Designing a small helical binder for HpaR

The target is HpaR, the homoprotocatechuate degradation operon regulator from Gammaproteobacteria.

Target sequence: MLKPRPSLTLTLLQAREAAMGFFRPLLNEHGLTEQQWRIIRILWQRGEMESHQLAKQACILKPSMTGVLSRMERDGYVQRWKTPKDQRRVYVSLTDRGRACFESMATGMETNYQRIQEQFGEEKLKTLIALLEELKQVRPGSEDDDEERLVYPDRDDS

Starting binder: MSPEDRLIQALEHLRDAQEEHAHVLRQRAEKGPGNEAINKSIRDTRAEVKQAERDVAKALRAQ

Predicted complex (target, then binder):
Amino acid sequence: MLKPRPSLTLTLLQAREAAMGFFRPLLNEHGLTEQQWRIIRILWQRGEMESHQLAKQACILKPSMTGVLSRMERDGYVQRWKTPKDQRRVYVSLTDRGRACFESMATGMETNYQRIQEQFGEEKLKTLIALLEELKQVRPGSEDDDEERLVYPDRDDS
Amino acid sequence: MSPEDRLIQALEHLRDAQEEHAHVLRQRAEKGPGNEAINKSIRDTRAEVKQAERDVAKALRAQ
Repeated sequence: MLKPRPSLTLTLLQAREAAMGFFRPLLNEHGLTEQQWRIIRILWQRGEMESHQLAKQACILKPSMTGVLSRMERDGYVQRWKTPKDQRRVYVSLTDRGRACFESMATGMETNYQRIQEQFGEEKLKTLIALLEELKQVRPGSEDDDEERLVYPDRDDS
Repeated sequence: MSPEDRLIQALEHLRDAQEEHAHVLRQRAEKGPGNEAINKSIRDTRAEVKQAERDVAKALRAQ
């Protein structure tokens, strides 16, 4: 009788790890971490972005973001600059190498999605993605305490 | 945020930090030990791993 519900967040973590098993080998082959790939993908899709917005969308902690961007800039994937009107804001864009990196991986990434689709089911995967997009919109309400604690930068799953 | 959610977030941070550290170690293996920018990155990522380990320990105590 006293059986708890499955943990939503632990289940999502386990599912995420299963999916990443298909993608990590490709990332390792290209010398990228998952965080670096998330940055490359977002910048490729959205163009240049302010660094704090990028950290939020990439689900990267703000203290970690500076180091990740510094290493990516050293490796030639991104460039950073400040605008004259607001020297506190750092903007980030892909270099030609960063764009080429995304483009060189795109086919392999699609192949990995197809491998997941073959095992899981095309319609089930489509439904799952739609449900996850809906889940991303759920909020804990207007309660203040969720925004004031140690969380990943501006993740919406809190 | 629930104590369970804080622990999960801390574990995710630890995994990411460990991946970044492993990546820089591979770069040193490829480029040799004399590259100061890579050596700095090794120190920085090692420190981040240690911080993430402390964050996990803190989250465990809150359970």

All the structures and binding changes described here are a model's predictions, not measurements.

The first variant makes two changes in the binder's first helix: histidine in place of Arg6 and glutamine in place of Glu20. Arg6 has no steady contact with the target, while Glu20 hydrogen bonds to and packs against the target's Thr33 and forms a salt bridge with its Arg71. The pair is computed to be strongly unfavorable, so the starting design remains the incumbent, the best design so far. No reliable bound structure emerges. The lost salt bridge is a suspect, but this variant cannot separate the two changes.

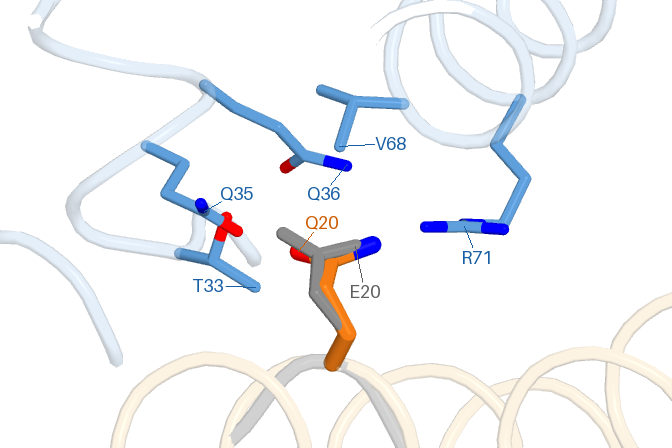
Glutamine (new, orange) in place of Glu20 (old, gray), overlaid on the earlier design's pose, with the target's Thr33, Gln35 and Arg71 in blue. Only one of the repeated predictions is pictured each time, with dashes for its possible hydrogen bonds; some don't hold up in repeat predictions, and the text doesn't count them.

Next comes glutamine in place of Glu20 alone, again altering the partner of the target's Thr33 and Arg71. This too is computed to be very unfavorable, and the model cannot place the binder with confidence. Glutamine keeps roughly the size of glutamate and can still hydrogen bond, so the negative charge facing Arg71 is probably what matters.

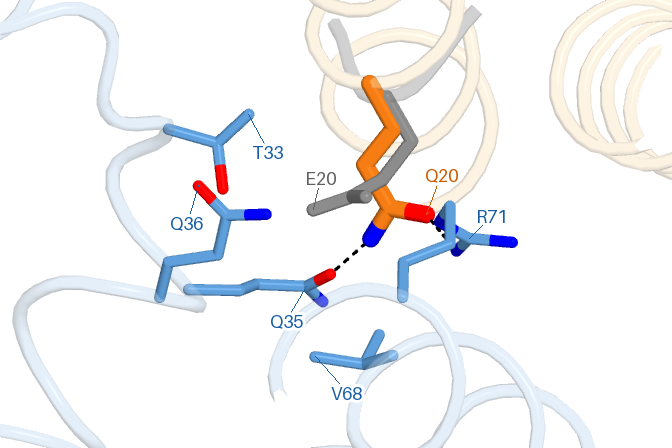
Glutamine in place of Glu20, near the target's Thr33, Gln35 and Arg71.

Another variant has leucine in place of Gln9 and valine in place of Glu19. Gln9 lies against the target's Tyr152, with a hydrogen bond involving backbone. Glu19 packs on the target's Thr33 and hydrogen bonds to the backbone of its Glu34, despite the similar charge nearby. The computed effect is heavily unfavorable, with no dependable pose. Valine's side chain cannot make that bond to Glu34, which may contribute, though the leucine could share the blame.

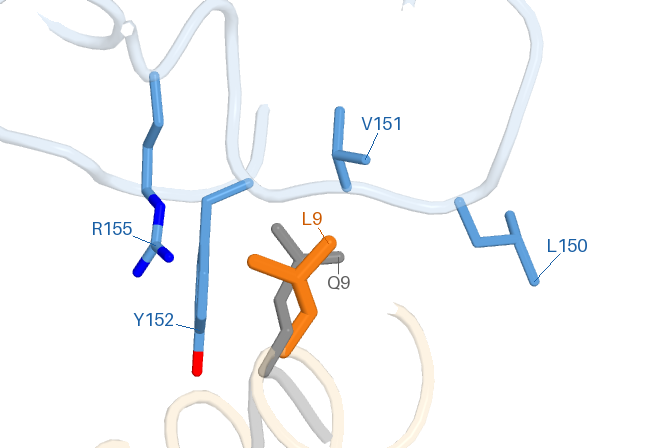
Leucine in place of Gln9, overlaid on the earlier pose near the target's Val151 and Tyr152.

Three changes follow together: leucine in place of Ile8, alanine in place of Glu20 and leucine in place of Val24. Ile8 grazes the target's Thr9, Leu10 and Leu13, Glu20 engages its Thr33 and Arg71, and Val24 just reaches that arginine. The set is computed to be unfavorable by a wide margin, and the binding mode becomes uncertain. Losing the charge at position 20 could account for this, so little can be said about either leucine.

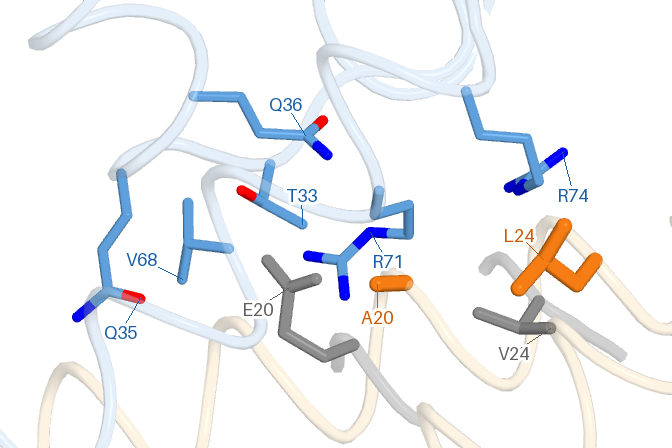
Alanine in place of Glu20 and leucine in place of Val24, near the target's Thr33, Arg71 and Arg74.

Now take valine in place of Glu12, a first-helix residue resting against the target's Leu13 and Tyr152. This is computed to be favorable, and the variant becomes the incumbent. Val12 only brushes Leu13, but the binder's Ile8 now packs on the target's Leu10, and the binder's Arg15 is no longer close to the target's Arg16. Removing a charge beside a hydrophobic patch may let the helix settle more comfortably.

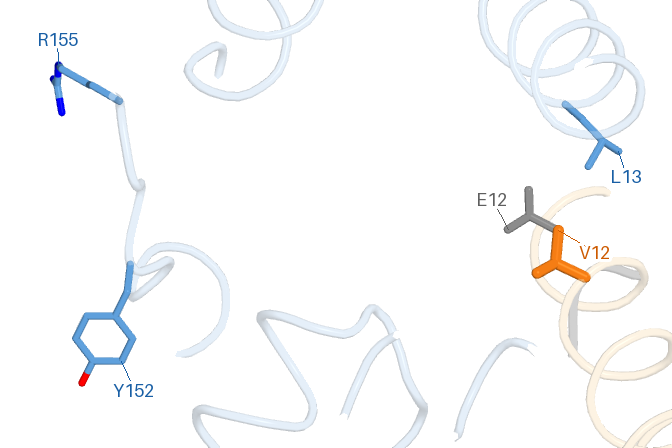
Valine in place of Glu12, near the target's Leu13, Tyr152 and Arg155.

On that background comes arginine in place of Glu19, which packs on the target's Thr33 and bonds to the backbone of its Glu34. The change is computed to be sharply unfavorable, leaving no convincing complex. A positive charge beside Glu34 looks attractive on paper, but arginine cannot accept a hydrogen bond from a backbone NH as a carboxylate can. That bond seems to matter more than the neighboring charge.

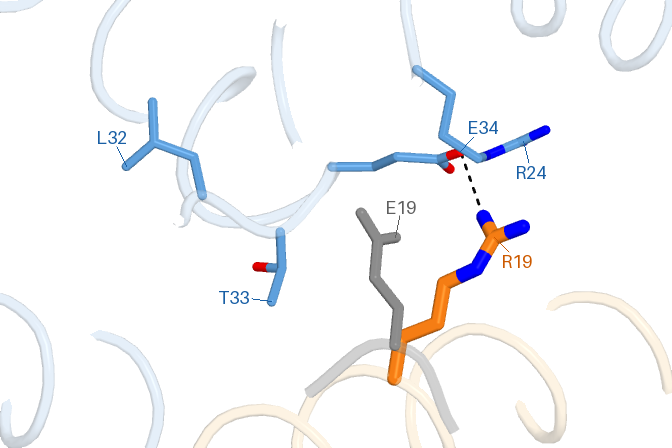
Arginine in place of Glu19, near the target's Arg24, Thr33 and Glu34.

The next variant combines alanine in place of Glu4, phenylalanine in place of Ile8 and methionine in place of Arg15. In the incumbent, Glu4 hydrogen bonds to the target's Ser7, Ile8 packs on its Thr9, Leu10 and Leu13, and Arg15 sits near its like-charged Arg24. Together they are computed to be highly unfavorable, and no trustworthy pose is found. The ring may crowd the leucine patch, or the lost polar side chains may matter, but none is tested alone.

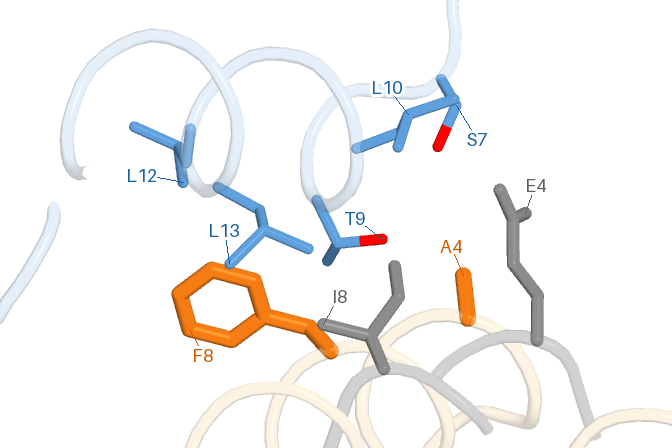
Phenylalanine in place of Ile8 and alanine in place of Glu4, near the target's Ser7, Thr9, Leu10 and Leu13.

Then come phenylalanine in place of Gln9, glutamine in place of Val12 and asparagine in place of His23. Gln9 by now has no steady target contact, Val12 grazes the target's Leu13, and His23 packs on its Thr33 while bonding to the backbone of its Gly31. The combination is computed to be favorable and takes over as incumbent. Phe9 packs on the target's Val151, Gln12 lightly touches its Leu13, Arg16 and Glu17, and Asn23 keeps both of the histidine's contacts. The added hydrophobic packing is a plausible reason, though the credit belongs to the set.

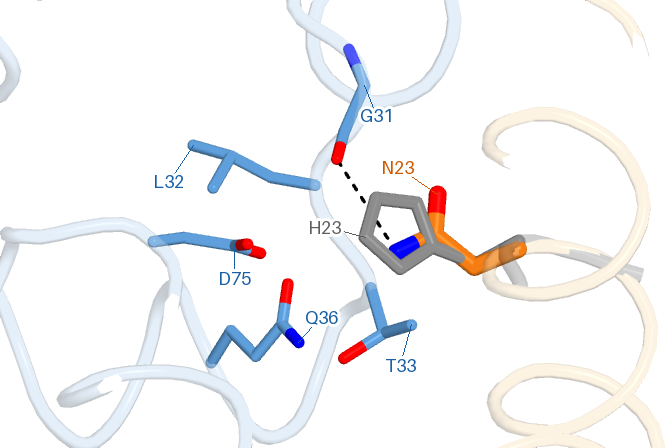
Asparagine in place of His23, near the target's Gly31, Leu32 and Thr33.

In the second helix, a variant puts glutamine in place of Ser41, which packs against the target's Arg71 and hydrogen bonds to its Arg74. A large unfavorable effect is computed, with no confident placement of the binder. Glutamine is also polar but much longer, so the likely problem is room beside the two arginines, one of which pairs with the binder's Glu20.

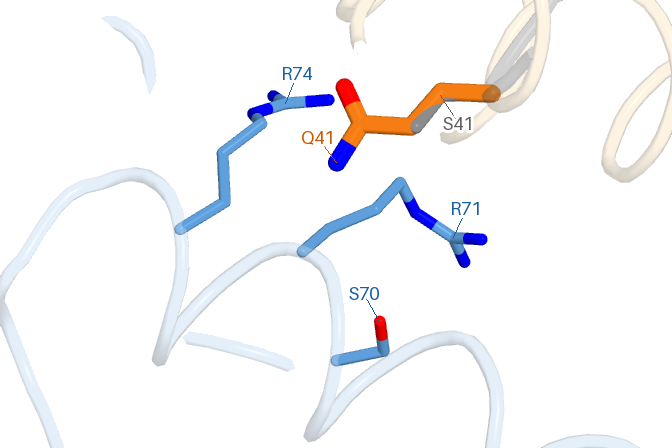
Glutamine in place of Ser41, overlaid on the earlier pose near the target's Ser70, Arg71 and Arg74.

Valine in place of Ile8 shortens a side chain that currently packs on the target's Leu10. This is computed to be about neutral, and the incumbent stays. Val8 packs on the target's Thr9 instead, suggesting that either branched hydrophobic residue serves here.

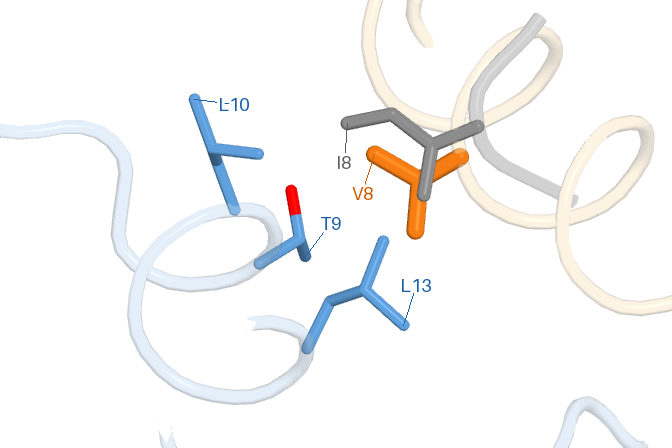
Valine in place of Ile8, near the target's Thr9, Leu10 and Leu13.

The following variant has tyrosine in place of Glu4, threonine in place of Asp5 and aspartate in place of Arg15. Glu4 skims the target's Ser7, Asp5 packs on and hydrogen bonds to its Thr9, and Arg15 forms a salt bridge with its Glu17 while lying near its Arg24. The result is computed to be strongly unfavorable, without a reliable pose. Aspartate would turn the attraction to Glu17 into repulsion, and the bond to Thr9 may also suffer, but the causes cannot be separated.

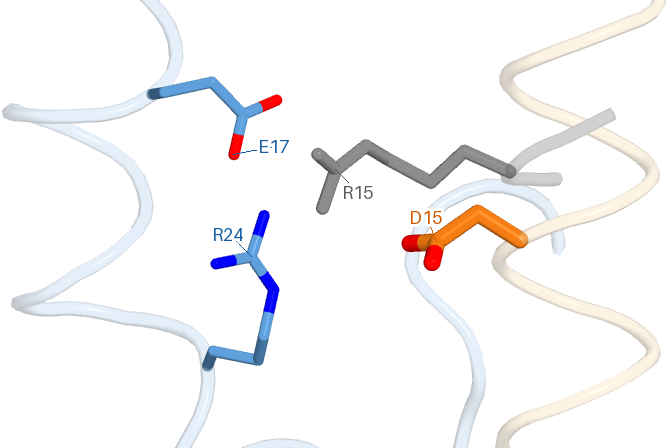
Aspartate in place of Arg15, near the target's Glu17 and Arg24.

Next are asparagine in place of His13, histidine in place of Asn23 and lysine in place of Ala47. His13 packs on the target's Leu61, Asn23 contacts its Gly31 and Thr33, and Ala47 has no steady target contact. This trio is computed to be unfavorable. Asn13 still meets Leu61 and Lys47 finds no partner, while His23 keeps Thr33 but lacks the Gly31 bond. The binder's Glu48 leaves the target's Ser64 for a salt bridge with its Arg71, and the binder's Asp16 gains one with the target's Arg38. The new bridges apparently do not repay the lost hydrogen bonds. Histidine did bond to Gly31 in earlier designs, so it cannot simply be blamed.

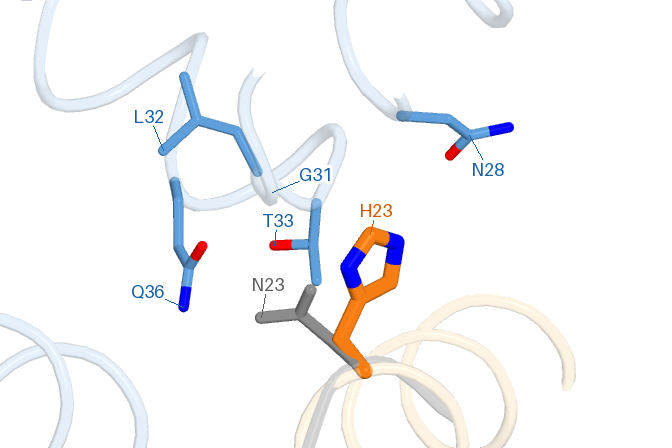
Histidine in place of Asn23, near the target's Gly31, Leu32 and Thr33.

Leucine in place of Asp16 replaces a residue that packs on the target's Gln35 and lies near its like-charged Glu34. The computed effect is essentially neutral, and the change is not kept. Leu16 packs on both residues, so any relief from repulsion may be offset by putting a hydrophobic group in polar surroundings.

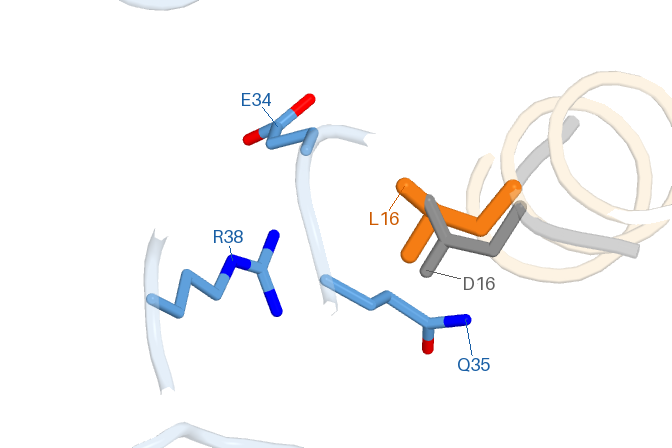
Leucine in place of Asp16, near the target's Glu34, Gln35 and Arg38.

With aspartate in place of Glu19, the side chain that meets the target's Thr33 and Glu34 backbone becomes one carbon shorter. This is computed to make little difference, so Glu19 stays. Asp19 keeps both contacts and avoids the close approach to Glu34's charge. Elsewhere, the binder's Glu4 bonds to the target's Ser7, and the binder's Asp16 pairs with the target's Arg38. Set beside the valine and arginine variants, this suggests that the carboxylate matters more than its reach.

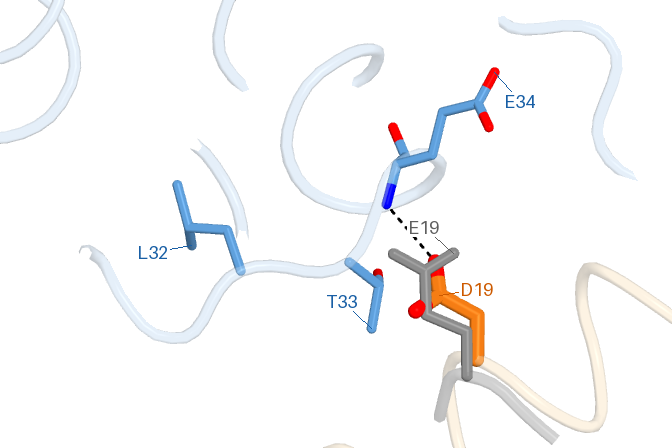
Aspartate in place of Glu19, near the target's Leu32, Thr33 and Glu34.

Another pair is methionine in place of Glu20 and proline in place of Lys58. Glu20 here hydrogen bonds to the target's Thr33 and Gln35 and bridges to its Arg71, while Lys58 has no steady target contact. The variant is computed to be very unfavorable, and its bound position is unresolved. Methionine cannot supply the salt bridge, and proline could also disrupt the second helix.

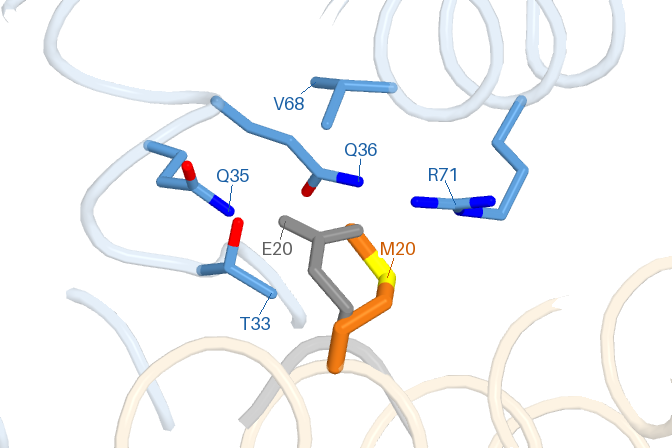
Methionine in place of Glu20, overlaid on the earlier pose near the target's Thr33, Gln35 and Arg71.

Phenylalanine in place of Arg6 and glutamine in place of Leu60 change one residue in each helix, neither in steady contact with the target. The pair is computed to be favorable and gives a new incumbent. Neither new side chain makes a steady contact either, so the contacts do not explain the gain.

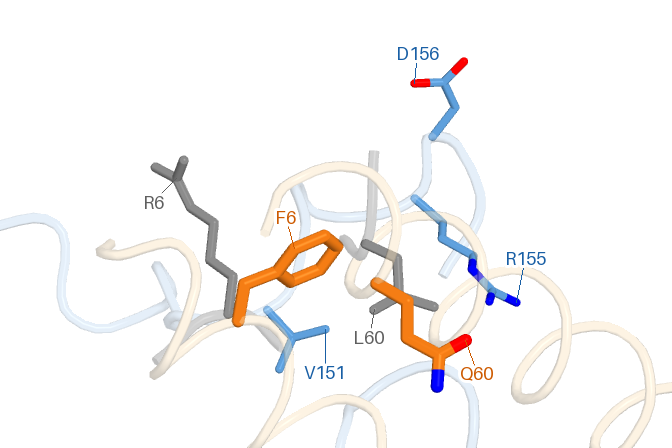
Phenylalanine in place of Arg6 and glutamine in place of Leu60, with the target's Val151, Arg155 and Asp156.

Glycine in place of Glu48 removes a second-helix side chain that packs on and hydrogen bonds to the target's Ser64. This is computed to be unfavorable and is dropped. Gly48 has no steady contact, although the binder's Asp16 gains a salt bridge with the target's Arg38. Losing Ser64 probably costs something, and glycine may also loosen the helix.

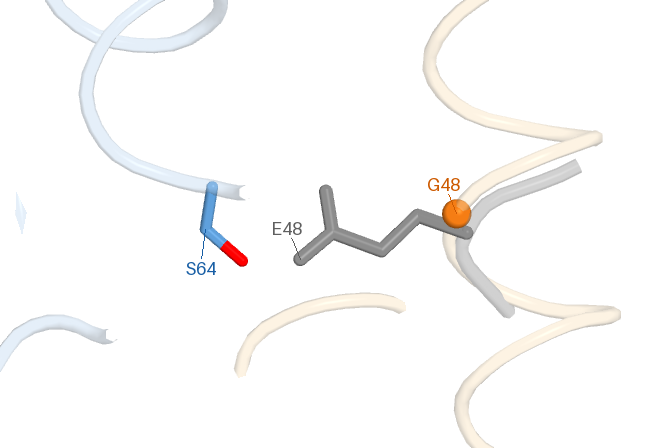
Glycine in place of Glu48, near the target's Ser64.

The best design overall carries Phe6, Phe9, Gln12, Asn23 and Gln60. It is computed to be far more favorable than the start, with a confidently predicted interface in which Phe9 now packs on the target's Leu61.

Final binder: MSPEDFLIFALQHLRDAQEEHANVLRQRAEKGPGNEAINKSIRDTRAEVKQAERDVAKAQRAQ

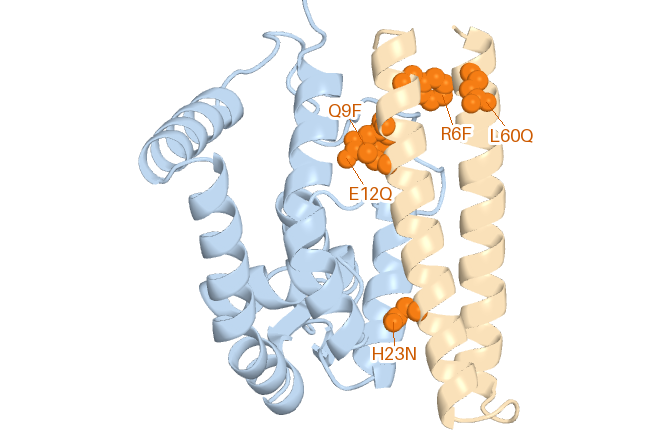
The final complex, with the target in pale blue, the binder in pale orange and the side chains that differ from the start as orange spheres.

The predictions favor a binder built around polar contacts with the target's Thr33, Glu34 backbone, Arg71 and Arg74. On the binder, that means glutamate at 20, glutamate or aspartate at 19, a small polar residue such as serine at 41, and a hydrogen bond donor such as asparagine at 23 for the target's Gly31. The binder's Glu48 is worth keeping for the target's Ser64. The binder's Asp5, Arg15 and Gln27 also make polar contacts, though none is tested alone.

Near the target's Leu10 and Leu13, the predictions favor isoleucine or valine at binder position 8 and an uncharged residue at 12. Phenylalanine at 9 fits as part of a favorable set, and position 16 accepts aspartate or leucine. The changes they most clearly discourage are neutralizing position 20, reversing the charge at 19, putting a long side chain like glutamine at 41 and cutting 48 down to glycine.